# Editing an antibody Fv against unc-52

We begin with an antibody Fv of 225 residues, modelled with loops from both chains resting on a loop-rich patch of the basement membrane proteoglycan unc-52 from Caenorhabditis elegans.

The target sequence: KDRLMFAGDAEGVTISDIEERTIDRNTPFSFFKTGYLTFDGTTDGVAKYWRLPQRFLGDKVTAYGGKMEFEIEFSGSGHHSSEPMVVLKGNQNILVHRVRNQEHVLRSDSPVRITVETYETNYEQLNGAAATREDLLMVLADLDAFLIRATHVAHQTSTSLGDVSWEIAVDRYTPDGLALEVEQ

The starting design: VH: QVQLQQWGAGLLKPSETLSLTCAVYGGTFEGWYWTWFRQPPGKGLEWIGEIHHVGSTNYNPSLRGRVSISVDTSKKQFSLKLRSVNAADTAVYYCARGQWLQWFDSWGQGTLVTVSS VL: EIVLTQSPGTLSLSPGERATLSCRASQSVTWSYLAWYQQTPGQAPRLLIFGASHRATGIPDRFSGSGSGTDFTLTISRLEPEDFVVYFCQQYMQTPYTFGPGTKVDIK

The predicted pose of the binder on its target:
């Protein structure tokens, strides 16, 4: 339901570190690739994230059981980043999603669509411990930050984000496990 | 506490199709990656593949072309088929529950499958 | 495919002794996505450690894990009679997920 299409506008997306400090304010975004937000300031060795705007934040409990999707593309070489692909913060908790098989999935100059279903089994705590359903629901109940990784390889020259969407699971599920009879 | 119970035929002839089913009790079915393993006698475990509750699959390349995993969400069950078996497929087969990046905290009881020579 | 090797193949010790089991990966395992399992003959594996160092629910404090990169260790601080079984490591960084060949902890 919520979507970013980047038609010549960053739509409130910024670049930050994992602590949400805005960085590289003097490096402009470009839009030469239709449907993408592109950033070229990735050579300083600092892990960087696309920080999503306010409309993706707040009470997102209805997103449980849905999915988020986005496209990424980068130019560069070297070792793949060990940073998480998605970072969700809320109610003093942080949960992350990491790319599986990333050396095969993420290649220079090859756009890829990332899909993350909104279930606790796709997330872990920063220290690698499993996320519980309660962890995820608490984060979604008051979502303070939604970050998508922007630095993917050691010697990166550019990074792009496209077609961000977050589908909600309307009427299929309640937080307490009581399911409505709407599934197929 | 989630429990996995598995069943299927344990004795096969070469070229037959192995078919096993695993039922899930005492937990949610949604969100998990339902997984099959095998362990030849006296040897280590081999990951066969997984299926997500929405139906997407991922298989060990060593078995691709012979293996399929299916799910029945209404029954909270998932099944393994391995076609064209031979003596090398003799093993104890296990179902298990996993997360996206997977260590496996719940396992079925195991089913010994013997392929006669 | 990531190949895991374990040493020693058999570790002969007495109850009460400290056991140190090694697992080596053919390439670096990012985020320490390495698990340890215990397997009693005739039974399914039992998860002990995940994330190289996190004990699974219900696992006694005598089990601990450490390591990163290519080298990982399972330590049992004081062997109990029930600990004289086989132990496997498993990587979950990439598919196909792979397991080590096992270390048997044998009573001396």
């Amino acid at each position: 339901k919520d979507r970013l299409m980047f038609a010549g506008d960053a739509e409130g997306v910024t670049i930050s570190d994992i602590e949400e400090r805005t960085i590289d304010r003097n490096t402009p975004f470009s839009f030469f690739k239709t449907g993408y937000l592109t950033f070229d300031g990735t050579t300083d060795g600092v892990a960087k994230y696309w920080r999503l705007p306010q409309r993706f934040l707040g009470d997102k409990v209805t997103a449980y059981g849905g999915k988020m999707e986005f496209e990424i593309e980068f130019s560069g070489s070297g070792h793949h980043s060990s940073e998480p692909m998605v970072v969700l913060k809320g109610n003093q908790n942080i949960l992350v999603h990491r790319v599986r098989n990333q050396e095969h999935v993420l290649r220079s100059d090859s756009p890829v669509r990332i899909t993350v279903e909104t279930y606790e089994t796709n997330y872990e705590q920063l220290n690698g411990a499993a996320a519980t359903r309660e962890d995820l629901l608490m984060v979604l109940a008051d979502l303070d930050a939604f970050l998508i990784r922007a630095t993917h390889v050691a010697h990166q020259t550019s990074t792009s984000l496209g077609d961000v969407s977050w589908e909600i699971a309307v009427d299929r599920y309640t937080p307490d496990g009581l399911a409505l009879e709407v599934e197929q | 506490q989630v429990q996995l119970q598995q069943w299927g035929a344990g004795l096969l002839k070469p070229s037959e199709t192995l078919s096993l089913t695993c039922a899930v009790y005492g937990g949610t079915f949604e969100g998990w990656y339902w997984t099959w393993f095998r362990q030849p006698p006296g040897k280590g475990l081999e990951w066969i593949g997984e299926i997500h509750h929405v139906g997407s699959t991922n298989y060990n390349p060593s078995l691709r072309g012979r293996v399929s995993i299916s799910v029945d969400t209404s029954k909270k069950q998932f099944s393994l088929k391995l076609r064209s078996v031979n003596a090398a497929d003799t093993a104890v087969y296990y179902c298990a529950r996993g997360q996206w990046l997977q260590w496996f905290d719940s396992w079925g009881q195991g089913t010994l499958v013997t392929v006669s020579s | 495919e990531i190949v895991l090797t374990q040493s020693p193949g058999t570790l002969s010790l007495s109850p009460g002794e400290r056991a140190t089991l090694s697992c080596r990966a053919s390439q670096s395992v990012t985020w320490s996505y390495l698990a340890w399992y215990q397997q009693t003959p005739g039974q399914a594996p039992r998860l002990l450690i995940f994330g190289a160092s996190h004990r699974a629910t219900g696992i006694p404090d005598r089990f601990s894990g450490s390591g990163s990169g290519t080298d990982f260790t399972l330590t049992i601080s004081r062997l109990e009679p029930e600990d004289f079984v086989v132990y496997f490591c498993q990587q979950y960084m990439q598919t196909p997920y792979t397991f080590g060949p096992g270390t048997k902890v044998d009573i001396k």

Every structure and binding outcome here was computed, and none was measured. H: and L: mark the binder's heavy and light chains, unprefixed residues belong to the target, and numbering is sequential along each chain.

At the centre, H:W100 and H:L101 of CDR-H3 lay against H97, R98, R100 and N122, while H:E50 formed a salt bridge with R100. To one side, the first two heavy-chain loops covered E117, Y119, T121 and N122. The light chain reached R98, N101, E124 and the loops around S82 and N127.

## Step 1: V to Q at position H:54

This CDR-H2 valine only grazed E117. In the prediction, the glutamine variant looked like a far worse binder than the running best, our starting design. The binder could not be placed reliably, and losing so faint a contact does not explain why.

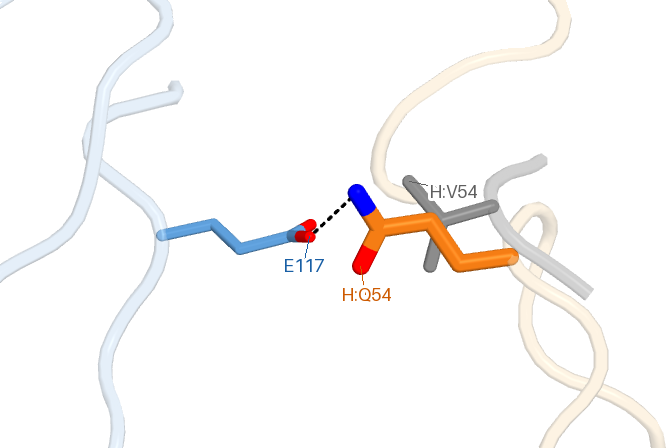
V to Q at position H:54 beside E117, with the old side chain gray, the new one orange and target residues blue. The close-ups each come from a single predicted structure, whose polar contacts are dashed; the text goes by what most predictions agree on, which may be fewer bonds.

## Step 2: Y to W at position L:33

In CDR-L1, this tyrosine lay against R98 and E124 and hydrogen-bonded to both. Against the running best, tryptophan was predicted to lose heavily on binding. No dependable pose emerged. The larger ring lacks the hydroxyl and probably could not reproduce those bonds.

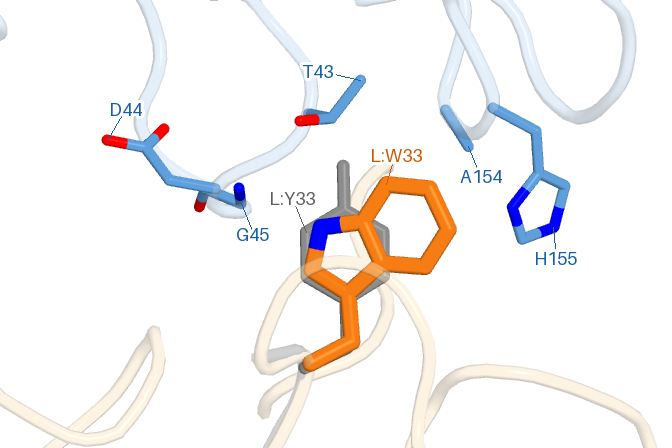
Y to W at position L:33, with the old binder overlaid on the new pose and T43, D44, G45, A154 and H155 drawn.

## Step 3: Q to N at position L:94

This CDR-L3 glutamine rested on N101. The computed binding call for shortening it was no change. Asparagine kept that contact and bonded to the N101 backbone, while H:W103 lost touch with A130. Perhaps the two effects cancelled. The glutamine stayed.

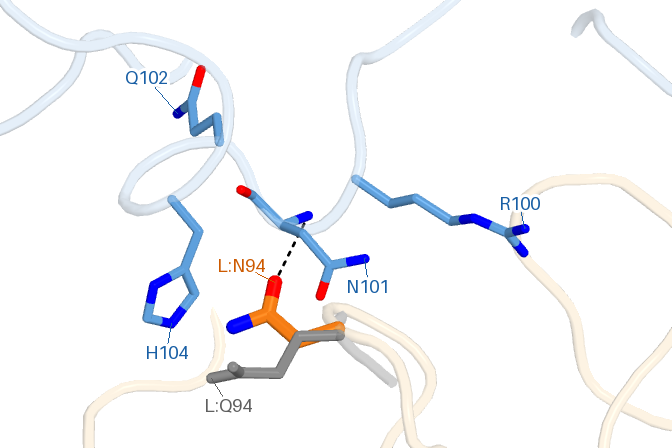
Q to N at position L:94, with R100, N101, Q102 and H104.

## Step 4: Y to H at position H:33

Over in CDR-H1, this tyrosine hydrogen-bonded to N122. As a result of the edit, much predicted affinity was lost. The variant's placement was uncertain, so we can only infer that histidine was too short to stand in for the tyrosine.

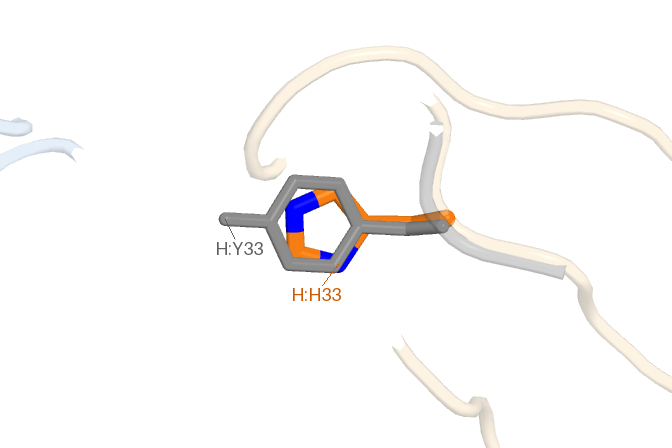
Y to H at position H:33, with the old binder overlaid on the new pose.

## Step 5: V to R at position H:54

Back to the valine at the fringe of E117. With arginine in place, the binder was predicted to outbind the running best. The long side chain lay along E117 and formed salt bridges with it and E181, apparently outweighing repulsion from nearby R172. Given how neutral glutamine fared, charge probably mattered more than reach. This became the running best.

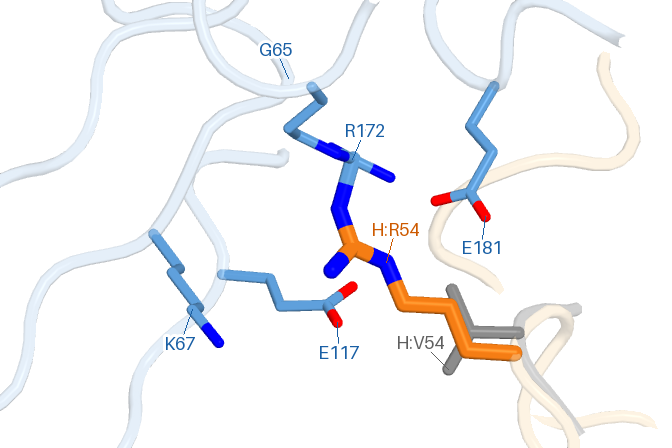
V to R at position H:54, with G65, K67, E117, R172 and E181.

## Step 6: W to D at position H:103

This CDR-H3 tryptophan leaned on A130. The aspartate variant looked, by computation, like a far worse binder than the running best, with no trustworthy pose. A small charged group is a poor partner for alanine, and the big ring may also have supported the binder's own loop.

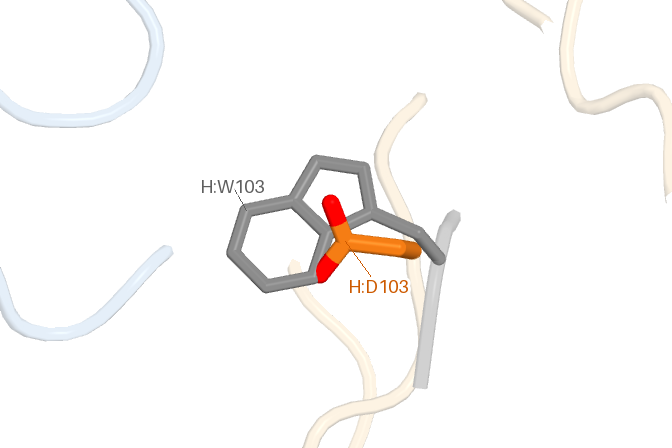
W to D at position H:103, with the old binder overlaid on the new pose.

## Step 7: M to N at position L:93

This CDR-L3 methionine hardly reached N101. Against the running best, asparagine was expected to tie on binding, and it was not kept. It remained just as peripheral, and a new hydrogen bond from L:T30 to E103 brought no evident benefit.

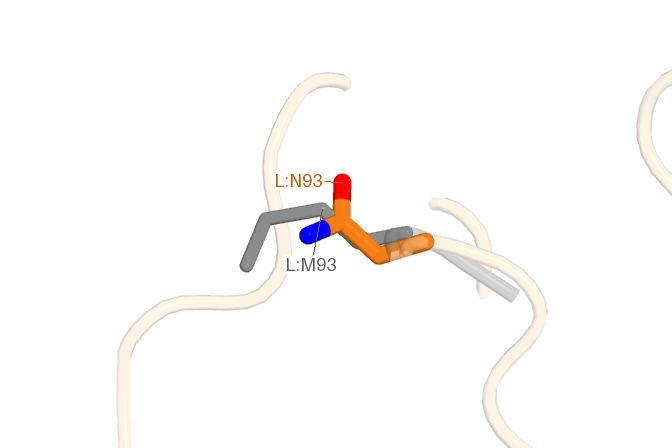
M to N at position L:93.

## Step 8: H to L at position L:54

In CDR-L2, this histidine touched N127 and G128 and bonded to the N127 backbone. The predicted binding call for leucine was no change, so histidine stayed. Leucine settled against A129, L:Y33 lost its packing with R98, and the heavy chain picked up contacts with A179 and E183. It seems to have been an even trade.

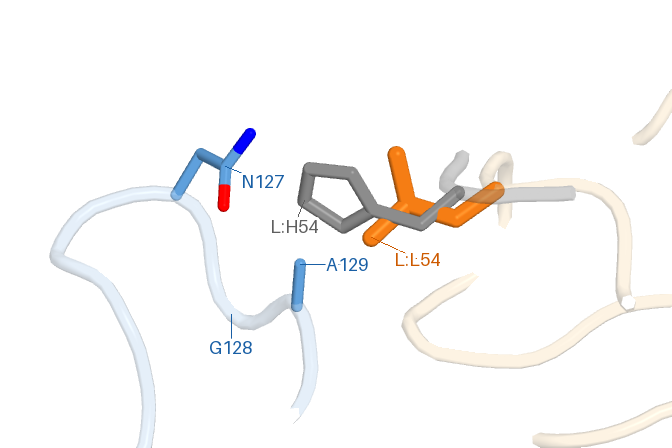
H to L at position L:54, with N127, G128 and A129.

## Step 9: M to S at position L:93

Here again was the methionine that skimmed N101. As a result of the edit to serine, predicted affinity was gained, and the edit joined H:R54 in the running best. Serine only brushed R100 and N101, so its own contacts explain little. But L:Y97 now packed against R100, and perhaps a side chain smaller than methionine or asparagine let the loop settle.

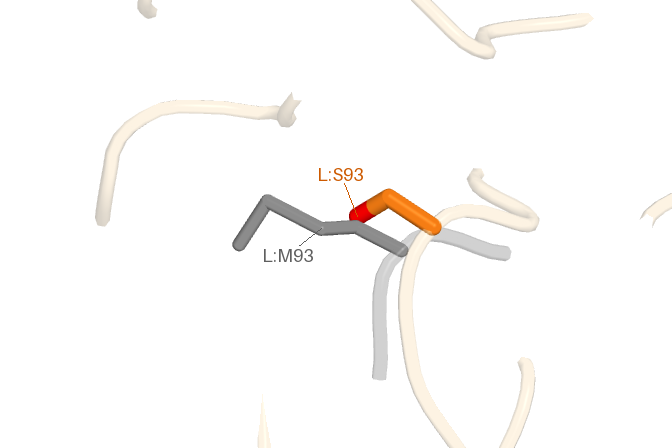
M to S at position L:93.

## Step 10: W to Q at position H:100, L to Y at H:101, T to V at L:95

H:W100 lay against H97 and R100 and bonded to the R98 backbone, H:L101 touched R98 and R100, and L:T95 touched R100 and bonded to N101. With all three edits in place, the binder was predicted to underperform the running best by a wide margin.

The pose shifted. H:Q100 kept the main-chain bonds to R100 and T121, H:Y101 bonded to the backbones of R98 and N122, and L:V95 could bond to N101 only through its backbone. Elsewhere, H:Y33 lost its bond to N122, and packing with Y119 and S82 was reduced. Removing the central ring or the threonine hydroxyl may have been costly, but we cannot separate the edits.

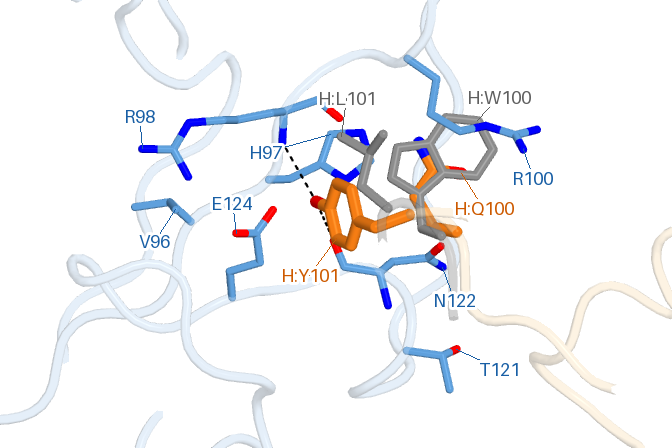
W to Q at position H:100 and L to Y at H:101, with H97, R98, R100, T121, N122 and E124.

## Step 11: L to W at position H:101, W to Q at L:31, Y to L at L:33

All three old residues flanked R98. H:L101 also touched R100, L:W31 held S82, and L:Y33 held E124. The modelled variant looked like a worse binder than the running best.

H:W101 covered R98 through R100 and bonded to E124, but L:Q31 made only glancing contacts and L:L33 made none that lasted. The salt bridge from H:R54 to E117 also went. One new ring probably could not repay the loss of two.

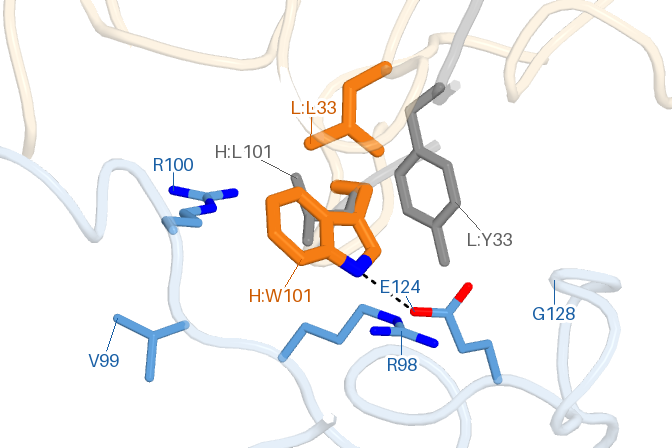
L to W at position H:101 and Y to L at L:33, with R98, V99, R100, E124 and G128.

## Step 12: H to Y at position H:52, W to Y at H:100, L to Y at H:101, Q to Y at L:94

H:H52 bonded to E117, the CDR-H3 pair covered H97, R98 and R100, and L:Q94 rested on N101. Against the running best, the four tyrosines were predicted to win on binding, and all were carried forward.

H:Y52 bonded to both E117 and N122. H:Y100 kept a ring against H97 and R100, while H:Y101 bonded to H97 and the backbones of R98 and N122. L:Y94 reached E103 with a hydrogen bond. Some light-chain contacts with R98 and R100 were lost. Tyrosine can pack and hydrogen-bond at once, which plausibly suited this polar surface, though no single edit can take the credit.

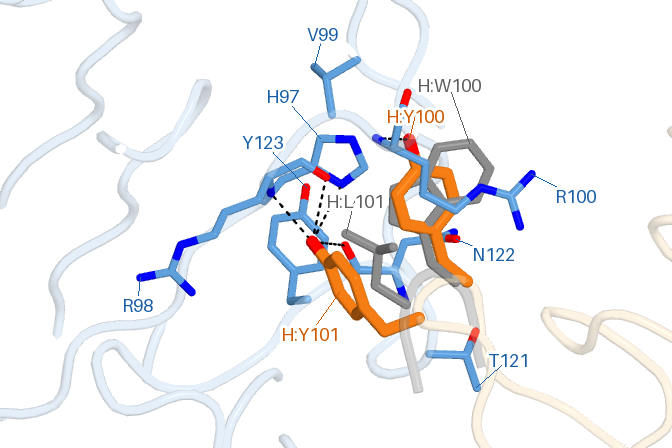
W to Y at position H:100 and L to Y at H:101, with H97, R98, R100, T121, N122 and Y123.

## Step 13: T to Y at position L:95

This CDR-L3 threonine hydrogen-bonded to N101. The computed binding call for another tyrosine was a loss. It lay against N101 but bonded only through its backbone, and despite some new contacts elsewhere, H:Y52 lost its bond to N122. A short side chain probably places the hydroxyl better here.

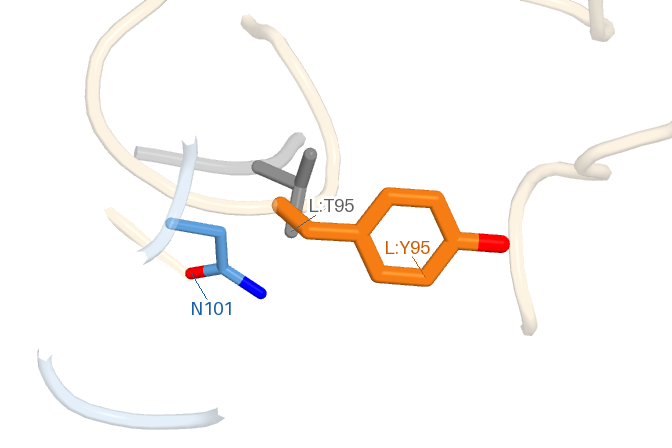
T to Y at position L:95, beside N101.

## Step 14: W to Y at position H:32, Y to W at H:100, Y to L at H:101

H:W32 of CDR-H1 rested on T121, while the two tyrosines spanned the stretches from H97 to R100 and T121 to E124. As a result of these edits, predicted affinity fell sharply.

H:Y32 still touched T121, and H:W100 kept the main-chain bonds. But H:L101 made none of the tyrosine's hydrogen bonds, and H:Y52 let go of N122. That suggests H:101 mattered, without isolating it.

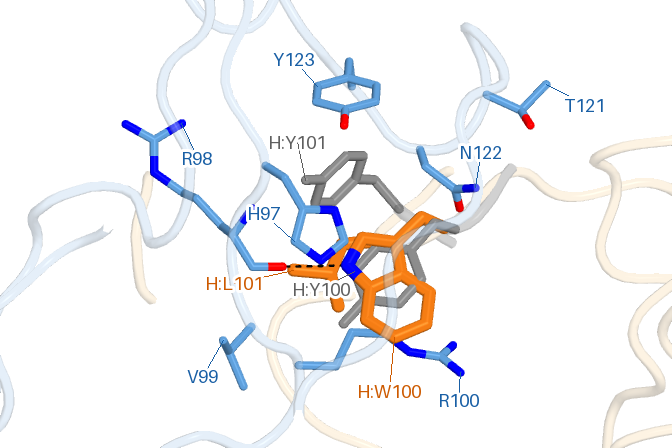
Y to W at position H:100 and Y to L at H:101, with H97, R98, R100, T121, N122 and Y123.

## Step 15: Y to W at position L:97

By now, this CDR-L3 tyrosine made only faint contact with R100. With tryptophan in place, the binder was predicted to match the running best, so tyrosine stayed. L:W97, H:Y33 and H:Q102 all gained packing against R100, but that arginine was perhaps well enough served already.

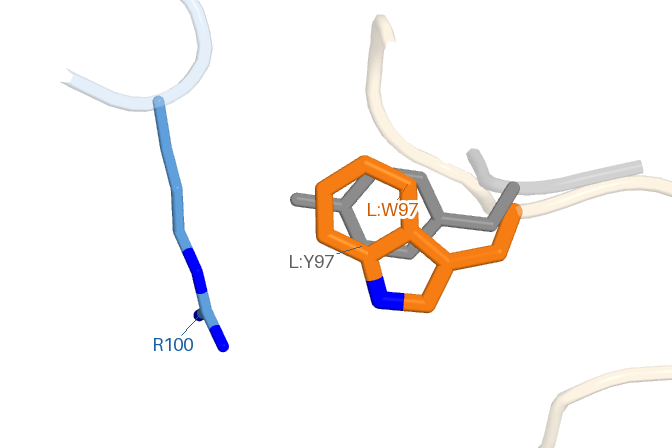
Y to W at position L:97, beside R100.

## What this target wants

The overall best came from step 12 and was predicted to bind far better than the start. It carried H:Y52, H:R54, H:Y100, H:Y101, L:S93 and L:Y94.

Its sequence: VH: QVQLQQWGAGLLKPSETLSLTCAVYGGTFEGWYWTWFRQPPGKGLEWIGEIYHRGSTNYNPSLRGRVSISVDTSKKQFSLKLRSVNAADTAVYYCARGQYYQWFDSWGQGTLVTVSS VL: EIVLTQSPGTLSLSPGERATLSCRASQSVTWSYLAWYQQTPGQAPRLLIFGASHRATGIPDRFSGSGSGTDFTLTISRLEPEDFVVYFCQQYSYTPYTFGPGTKVDIK

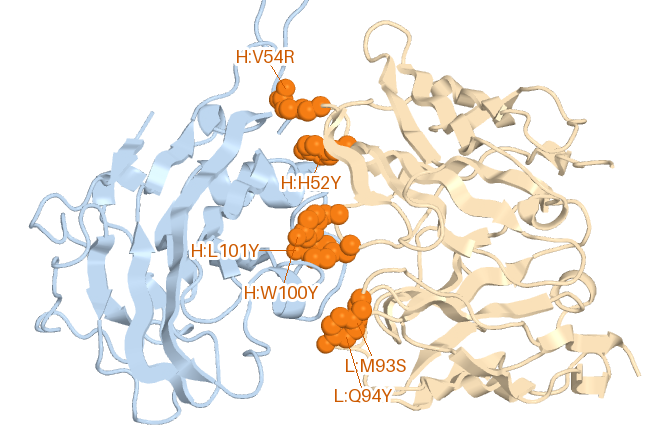
The final complex, with the target pale blue, the binder pale orange and side chains that differ from the start as orange spheres.

So what should we take away? The predictions favored an aromatic centre that also hydrogen-bonds, with H:Y100 and H:Y101 against the stretches around R98 and N122, H:Y52 at E117 and L:Y94 at E103, all judged as a group. They favored a positive charge at H:54 facing E117, and a small serine at L:93. Around these, the best design kept H:E50 paired with R100, tyrosines at H:33 and L:33 for N122 and E124, tryptophans at L:31 and H:103, and threonine at L:95 for N101.

The edits tried at L:54 and L:97 made little difference. The predictions argued against glutamine at H:54, aspartate at H:103, a bulky ring at L:95 and the replacements tried for H:Y33 and L:Y33, as well as combinations that stripped rings from around R98 and R100.